The target is the dimethylamine monooxygenase subunit DmmA-like C-terminal domain-containing protein from Bacillales.

Target sequence: MTVSLINGKRKYIFCGDEASLEVLQPIIYEVKKKELPFEIVPLDSSTLQNLLSSQKMGTFLYIAAPWKLKREIEKMAWSIGYSEEEMISVGIGPKPMNVFCCRCHGITEKINLIVDEEITCSHCELQLVVSDHYSSLRDAHLGYVAKL

Starting minibinder sequence: NSKDYTEEEIRKVYEALKRGEQPASAPERFSFFKSVTMNEMMQLKNEIIEGGLSEEEFKEKLLKLLRRN

A model of the two together, with the target as the first chain:
């Protein structure tokens, strides 16, 4: 993981809890050393949306959170005006990954996804082989019928 | 300075927003927009794309936002 400080921004927001922010500490240290404007904001979201919504143009957002929460915060930030150029996010802990069922088109989530692994579709119970074919549209690996 | 807004800069921002682009990717543009929030700029972008906001109407709204602080 090679996240670094993005230079030239007017202010930096570091969104994470104590444990998740550990991966961002080198960047936070650099921001403090350079005396750049910044805030550290917890993941518990009662005020997060309002805080991010009120930031001026030129604010850069770093997110460190468990993968599902990271995605939720990313979606919220996108909805209020942050683009990919205004944020960097780091997923913490085991990554849930999706498999698209070729039969029912349902999505099965798997933490320890391995290509060529056989899994059972959680919706129609078809045995699937997980392919290395990732669909960005579906945010999922394609699952094909396991050998019969 | 923070009050130096040119017609050319405003037009460039308008055209970028009309194309669906983010206007504040460079440091000099950040000083132009220092009093506008991320959400306010997105709302202006949506008004241009979905609402047909003209360049002159955009200029008036942007300048109002820049002056309120």
């Amino acid at each position: 993981m090679t996240v670094s400080l993005i230079n030239g921004k007017r202010k930096y927001i570091f969104c994470g809890d104590e444990a998740s922010l550990e991966v961002l500490q080198p960047i936070i240290y650099e921001v403090k050393k350079k005396e750049l404007p910044f805030e550290i904001v917890p993941l518990d979201s009662s005020t997060l949306q309002n805080l991010l919504s009120s930031q001026k143009m030129g604010t850069f957002l770093y997110i460190a959170a468990p993968w599902k929460l990271k995605r939720e915060i990313e979606k919220m930030a996108w909805s209020i005006g942050y683009s990919e150029e205004e944020m960097i996010s780091v997923g913490i802990g085991p990554k849930p990954m999706n498999v698209f069922c070729c039969r029912c088109h349902g999505i099965t989530e798997k933490i320890n996804l391995i290509v060529d692994e056989e899994i059972t579709c959680s919706h129609c119970e078809l045995q699937l082989v997980v392919s290395d074919h990732y669909s960005s549209l579906r945010d999922a690996h394609l699952g094909y019928v396991a050998k019969l | 300075n923070s009050k130096d807004y040119t017609e050319e800069e405003i037009r460039k921002v308008y055209e970028a927003l009309k194309r669906g682009e983010q206007p504040a990717s460079a440091p000099e543009r950040f000083s132009f927009f220092k009093s506008v929030t991320m959400n306010e700029m997105m709302q202006l972008k949506n008004e241009i794309i979905e609402g047909g906001l003209s360049e002159e109407e955009f200029k008036e709204k942007l300048l109002k936002l820049l002056r309120r602080n």

All structures and binding changes described here are a computational model's predictions, not experimental observations.

## Trial 1

Problem: What is the expected binding outcome of the binder swaps F33R and M42Q, relative to the starting design?

Solution: Likely comparable, so the start remains the incumbent. In a binder loop, Arg33 lies against target Met57 as Phe33 does, and adds a hydrogen bond between their backbones. In binder helix 3, Gln42 keeps methionine's contact with target Ile80 but loses Gly81. Either both polar side chains are tolerated or their effects offset.

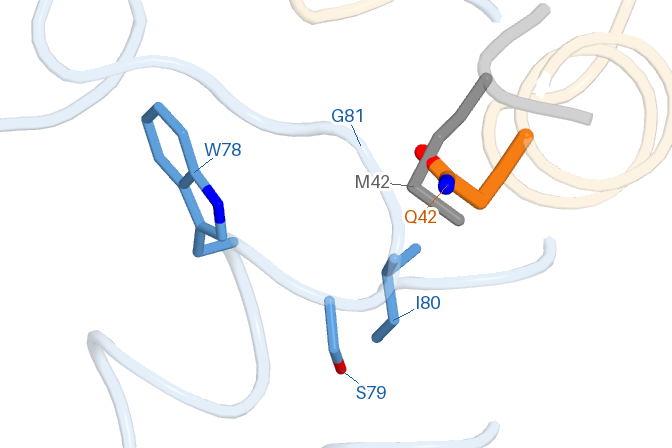
M42Q beside target Trp78, Ser79, Ile80 and Gly81, with the old side chain gray, the new one orange and target residues blue. In every panel, a dashed line is a polar contact in that particular model; only those that persist from model to model count as bonds in the text.

## Trial 2

Problem: True or false: T37S, M38S, M41R and M42N would boost the binder's affinity.

Solution: False; predicted affinity goes down, and the incumbent stays. Its helix 3 methionines cover a largely nonpolar patch: Met38 and Met41 meet target Met57, Met38 also reaches target Tyr82, and Met42 meets target Ile80. The variant cannot be placed reliably. Making all three polar plausibly removes too much hydrophobic contact, though the loop swap T37S may contribute.

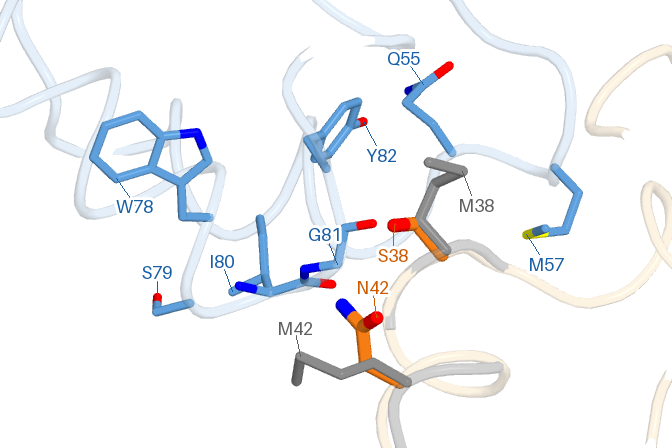
M38S and M42N, laid onto the earlier design's pose, near target Gln55, Met57, Ile80 and Tyr82.

## Trial 3

Problem: Does the binder bind the target better with N39G?

Solution: Yes, it is predicted to, and this becomes the incumbent. Asn39, in binder helix 3, only grazes target Ser53 and Ile80, whereas Gly39 makes a backbone-to-backbone hydrogen bond with Ser53. Removing the side chain probably lets the two main chains approach closely enough to bond.

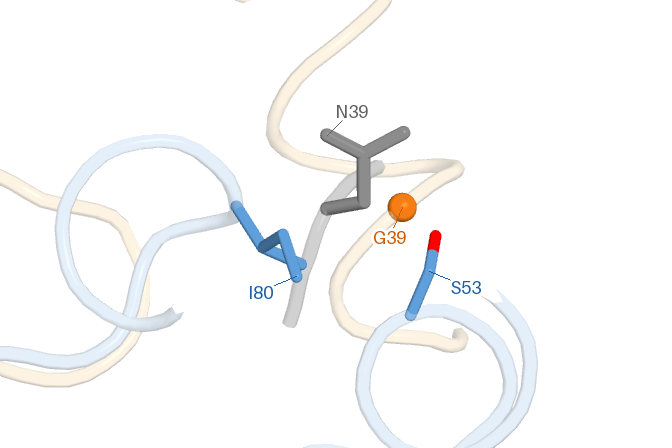
N39G beside target Ser53 and Ile80.

## Trial 4

Problem: True or false: the variant with F33A and M38V binds less tightly than the incumbent.

Solution: False; it is modelled to bind more tightly, and both swaps are kept. Binder Val38 retains methionine's backbone bond to target Gln55 and its packing with Met57 and Tyr82, while adding Ile80 and Gly81. Binder Gln22 also gains target Tyr82. Loop position 33 hardly reaches target Met57 before or after. Compact, branched valine may fit this patch better, but its effect is not isolated.

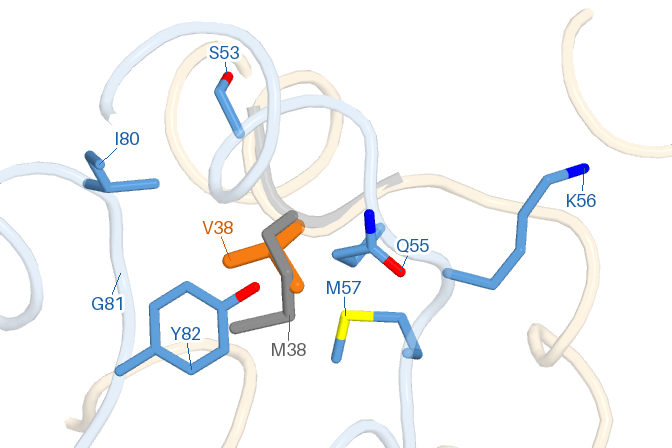
M38V among target Gln55, Met57, Ile80, Gly81 and Tyr82.

## Trial 5

Problem: Should I worry about T37S and M42Q, or welcome them?

Solution: Binding is predicted to worsen, so neither is kept. Binder Thr37 rests against target Ser54 and Lys56; serine, lacking its methyl group, loses Lys56 but bonds to the target's Ser53 backbone. Binder position 42 still meets target Ile80. Elsewhere, binder Pro23 and Val38 lose target Met57, and binder Lys34 loses its backbone bond to target Arg10. These losses seem to outweigh the new bond.

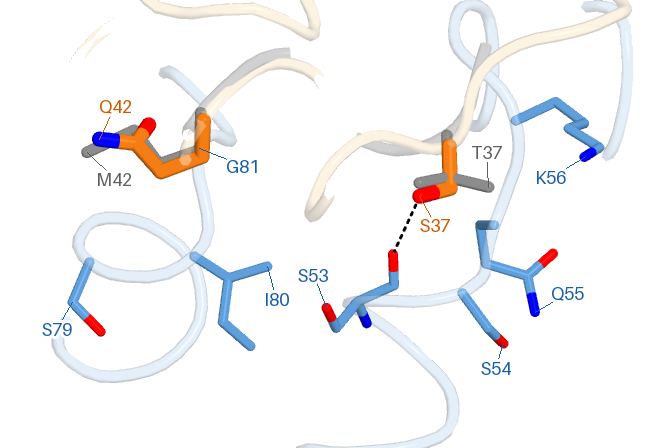
T37S and M42Q near target Ser53, Ser54, Lys56 and Ile80.

## Trial 6

Problem: What is the expected outcome of F30L, K34L, V38A and G39F, relative to the incumbent?

Solution: Binding is likely greatly impaired, and the swaps are dropped. In the incumbent, loop residues Phe30 and Lys34 contact target Met57 and Arg10, respectively. No dependable pose emerges for the variant, so any cause is inferred: Ala38 may underfill valine's site, and Phe39 may obstruct the approach to target Ser53.

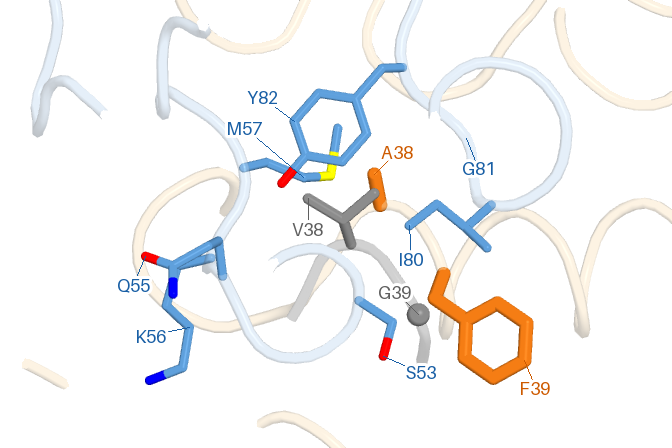
V38A and G39F with target Ser53, Gln55, Met57, Ile80 and Tyr82.

## Trial 7

Problem: True or false: Q22D, P23A, A24V and A33G would raise affinity.

Solution: False; computed affinity falls sharply, and the incumbent stands. Binder Gln22 hydrogen-bonds to the backbones of target Trp78 and Tyr82, while the shorter aspartate, with no side-chain donor, contacts only Ser83. In binder helix 2, Pro23 covers target Met57 and Gly81, and Ala24 bonds to that glycine's backbone; neither replacement holds a steady contact. A new backbone bond from binder Gly33 to target Met57 apparently cannot compensate.

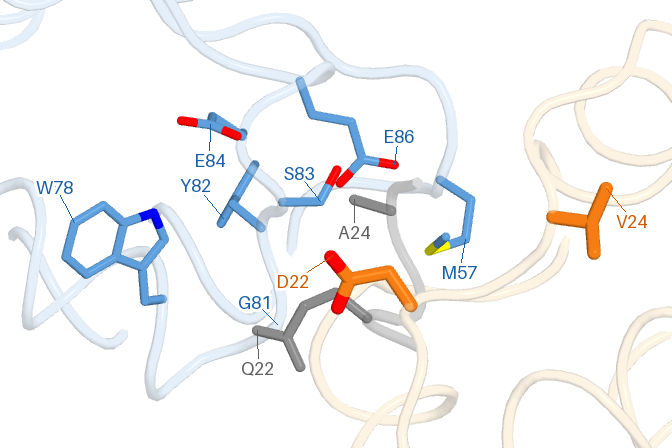
Q22D and A24V near target Trp78, Gly81, Tyr82, Ser83 and Glu86.

## Trial 8

Problem: Does the binder bind better with S25R, P27T, S35A and M42Q?

Solution: Yes, better in the prediction, and all four carry forward. In binder helix 2, Arg25 turns serine's glancing contact with target Glu85 into a salt bridge, and Thr27 newly reaches target Met57. Binder position 35 stays peripheral, position 42 keeps target Ile80, and binder Lys34 loses its backbone bond to target Arg10. The helix 2 contacts are a plausible source of the gain, although no swap is tested alone.

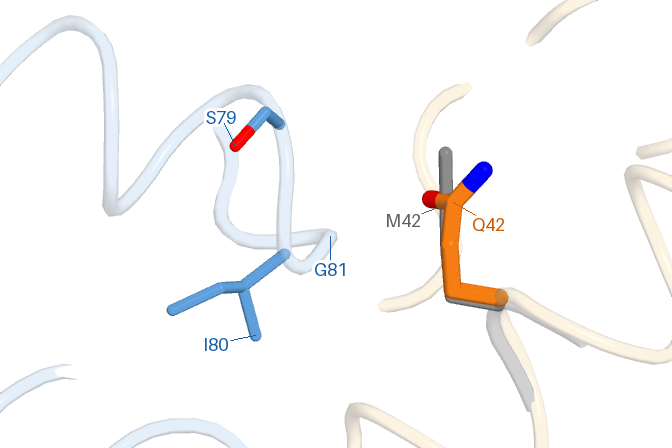
M42Q beside target Ser79, Ile80 and Gly81.

## Trial 9

Problem: True or false: the variant with A24G, G39V and R68D binds less tightly than the incumbent.

Solution: True, it is expected to bind less tightly and is set aside. Binder Gly24 loses alanine's backbone bond to target Gly81 and its packing against Tyr82 and Glu86; binder Thr27 also leaves target Met57. Binder Val39 keeps the bond to target Ser53, and R68D, in helix 4, removes a positive charge near target Lys56. Any charge relief may be outweighed by a looser helix 2 or the bulk at 39.

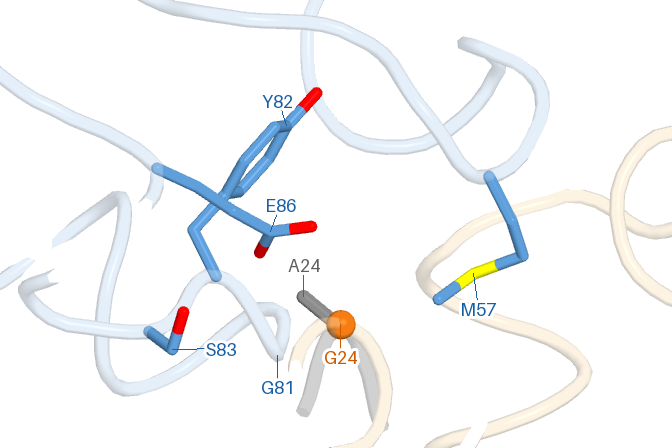
A24G near target Met57, Gly81, Tyr82 and Glu86.

## Trial 10

Problem: Are K34I, A35L and V38A cause for hope or concern?

Solution: Concern, as binding is predicted to weaken; the incumbent remains. Binder Ile34 now leans on target Arg10, while binder Leu35 still just brushes target Lys56. Binder Ala38 keeps target Gln55 and Tyr82 and gains Ser53, but gives up Met57, Ile80 and Gly81. Alanine may be too small for this patch, even though binder Ala33 and Met41 pick up contact with Met57.

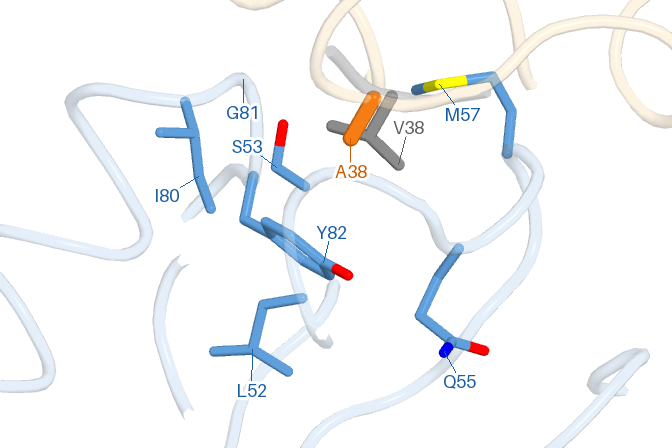
V38A among target Ser53, Gln55, Met57, Ile80 and Tyr82.

## Trial 11

Problem: How are A24L and K34V expected to affect binding relative to the incumbent?

Solution: It is likely impaired, so neither is adopted. Binder Leu24 preserves alanine's contacts and adds target Met57, while binder Val34 settles against target Arg10, where Lys34 only skims Lys56 and Met57. The contacts increase, so they do not explain the decline.

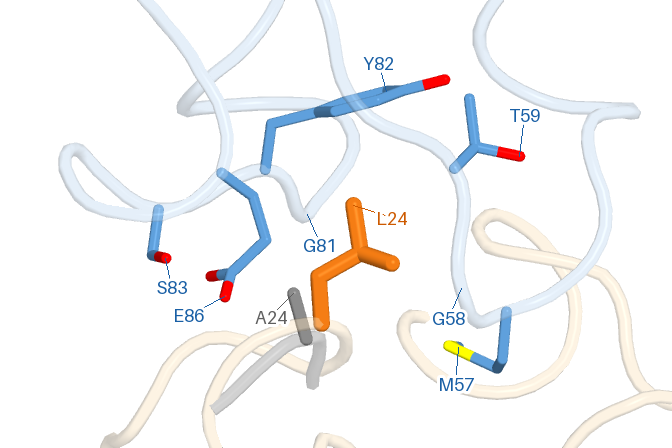
A24L near target Met57, Gly81, Tyr82 and Glu86.

## Trial 12

Problem: True or false: Q22Y, A24W, A35Q and V36E would boost affinity.

Solution: False; predicted affinity drops steeply, and the incumbent holds. The model finds no trustworthy placement. Large aromatic rings may disrupt the bonds that binder Gln22 and Ala24 make to the target backbone around Gly81. V36E also puts a charge on the loop residue whose backbone pairs with hydrophobic target Met57. The individual effects cannot be separated.

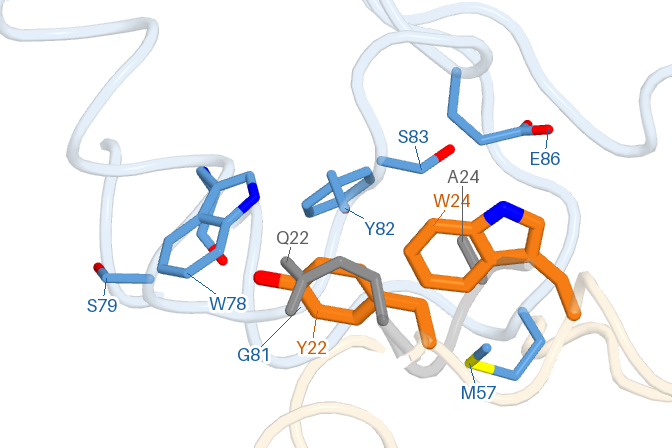
Q22Y and A24W, laid onto the earlier design's pose, near target Met57, Trp78, Gly81 and Tyr82.

## Trial 13

Problem: Does the binder bind better with V36A and Q42E?

Solution: No, modelled binding is worse, and both are discarded. Binder Ala36 keeps the backbone bond to target Met57, and binder Glu42 still meets target Ile80. However, binder Val38 loses Ile80, while binder Lys34 and Met41 gain contacts. A charge beside nonpolar Ile80 may be costly, as may the smaller side chain at 36; the mixed contact changes do not settle it.

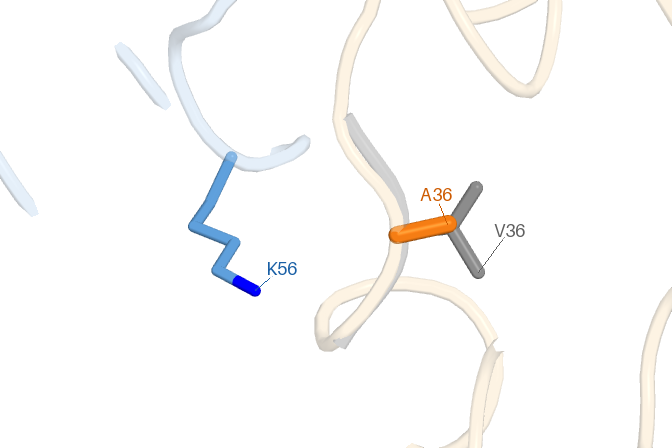
V36A beside target Lys56.

## Trial 14

Problem: True or false: the variant with A24R, T37N and G39L binds less tightly than the incumbent.

Solution: True, it is predicted to bind far less tightly and is not kept. Its position on the target is uncertain. Binder Ala24 and Gly39 both bond backbone to backbone, with target Gly81 and Ser53, so long side chains could crowd these close approaches. T37N may also disturb the loop's packing along target Ser54 to Lys56.

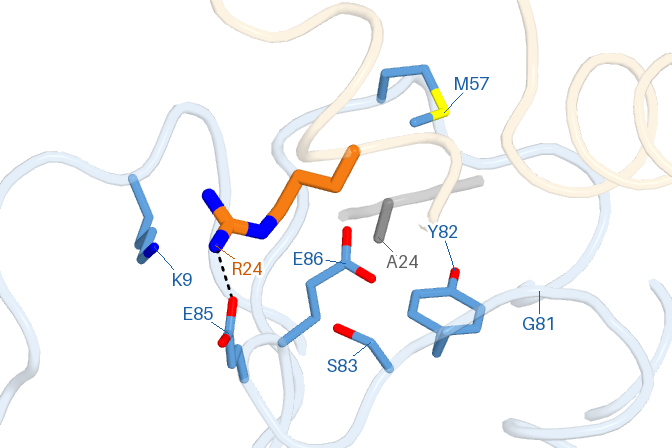
A24R with target Met57, Gly81, Tyr82, Glu85 and Glu86.

## Trial 15

Problem: Should I welcome G39T, or worry about it?

Solution: Binding is predicted to worsen greatly, so glycine stays. Binder Thr39 touches target Ser53 and hydrogen-bonds to its backbone, but the bond between the two main chains is gone. This lone swap supports a preference for glycine, probably because it allows a close fit. The lost bond may not be the whole reason, since the valine variant in trial 9 keeps it and still fares worse, albeit with other swaps.

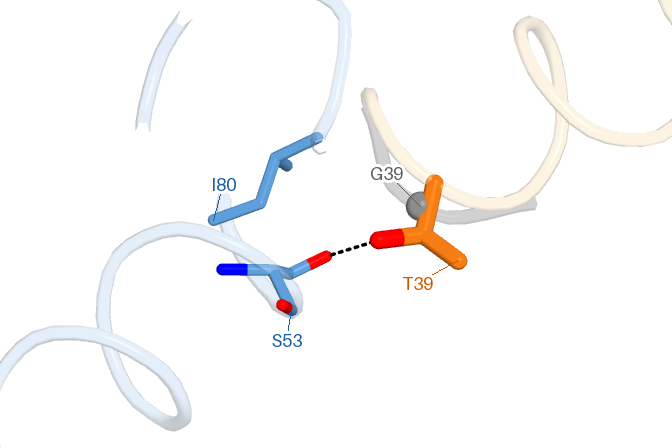
G39T beside target Ser53 and Ile80.

## Trial 16

Problem: What is the expected binding outcome of Q42H, relative to the incumbent?

Solution: Likely comparable, and glutamine is retained. Binder His42 keeps target Ile80, adds Gly81 and hydrogen-bonds to the Ser79 backbone, but binder Val38 loses its contact with Ile80. The changes may cancel, suggesting that position 42 accepts more than one polar side chain.

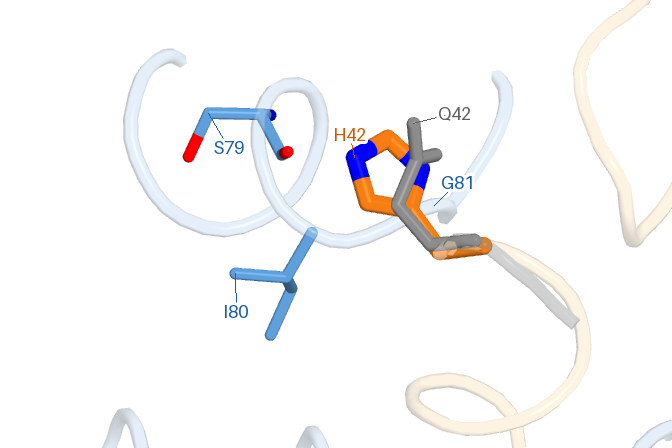
Q42H beside target Ser79, Ile80 and Gly81.

## Trial 17

Problem: True or false: R29N, K34E and R67E would raise affinity.

Solution: True, computed affinity goes up, making this the incumbent. Binder Lys34 only skims target Lys56 and Met57, whereas Glu34 lies against target Arg10. A negative charge plausibly suits these positive neighbours, though no salt bridge is modelled. Binder Gln42 gains target Gly81 as binder Ala24 loses its bond there. Positions 29 and 67, in binder helices 2 and 4, make no lasting contact before or after, but could help through overall charge.

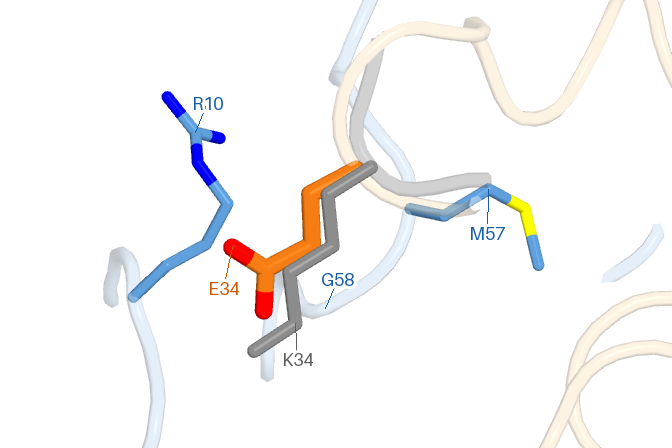
K34E near target Arg10, Met57 and Gly58.

## Trial 18

Problem: Does the binder bind better with A33V, Q42E and R68K?

Solution: No, it is predicted to bind worse, leaving the incumbent in place. Binder Val33 firms up contact with target Met57, Glu42 keeps glutamine's partners, and Lys68 avoids arginine's closeness to target Lys56. Yet binder Gln22 loses its bonds to target Trp78 and Tyr82, and binder Pro23 loses target Gly81. These indirect losses may explain the result, but which swap causes them is unclear.

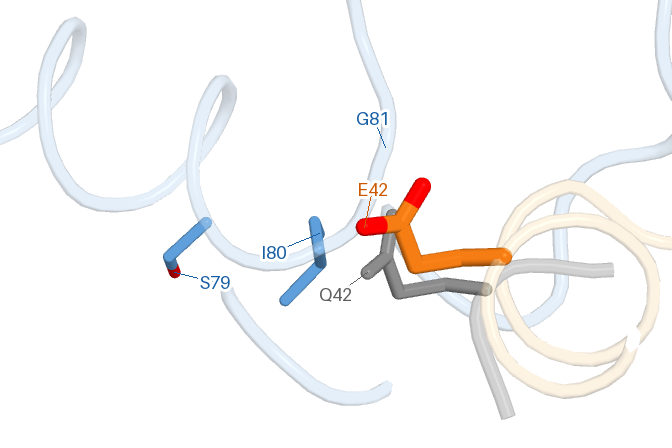
Q42E beside target Ser79, Ile80 and Gly81.

## The resulting design

The overall best is the design from trial 17, predicted to bind far better than the start, with a confidently modelled interface. It carries S25R, P27T, R29N, F33A, K34E, S35A, M38V, N39G, M42Q and R67E.

Final sequence: NSKDYTEEEIRKVYEALKRGEQPARATENFSFAEAVTVGEMQQLKNEIIEGGLSEEEFKEKLLKLLERN

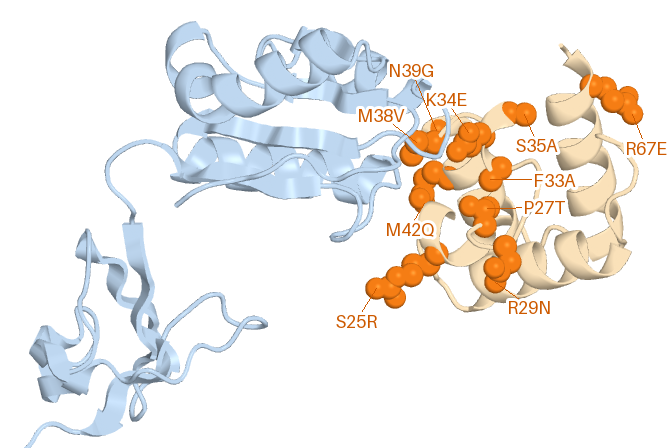
The whole final complex, with the target pale blue, the binder pale orange and side chains that differ from the start as orange spheres.

## What does this target want from a binder?

The predictions favor a close main-chain fit, with binder Val36, Val38 and Gly39 bonding to the backbones of target Met57, Gln55 and Ser53, and binder Thr37 packing alongside. Glycine at 39 has the most direct support. Position 38 does best with a compact hydrophobic side chain big enough to span target Met57, Ile80 and Tyr82.

A second binder stretch favors Gln22 for hydrogen bonds to the backbones of target Trp78 and Tyr82, followed by Pro23 and Ala24 for close packing. Complementary charges appear useful, with binder Arg25 at target Glu85 and binder Glu34 at target Arg10, though each arrives with other swaps. Binder position 42 accepts methionine, glutamine or histidine against target Ile80.

The predictions argue against a side chain at binder position 39. On weaker evidence from combined swaps, they also discourage replacing Gln22, Ala24, Val36 or Thr37, shrinking Val38, putting glutamate at 42, and making the helix 3 methionines polar all at once.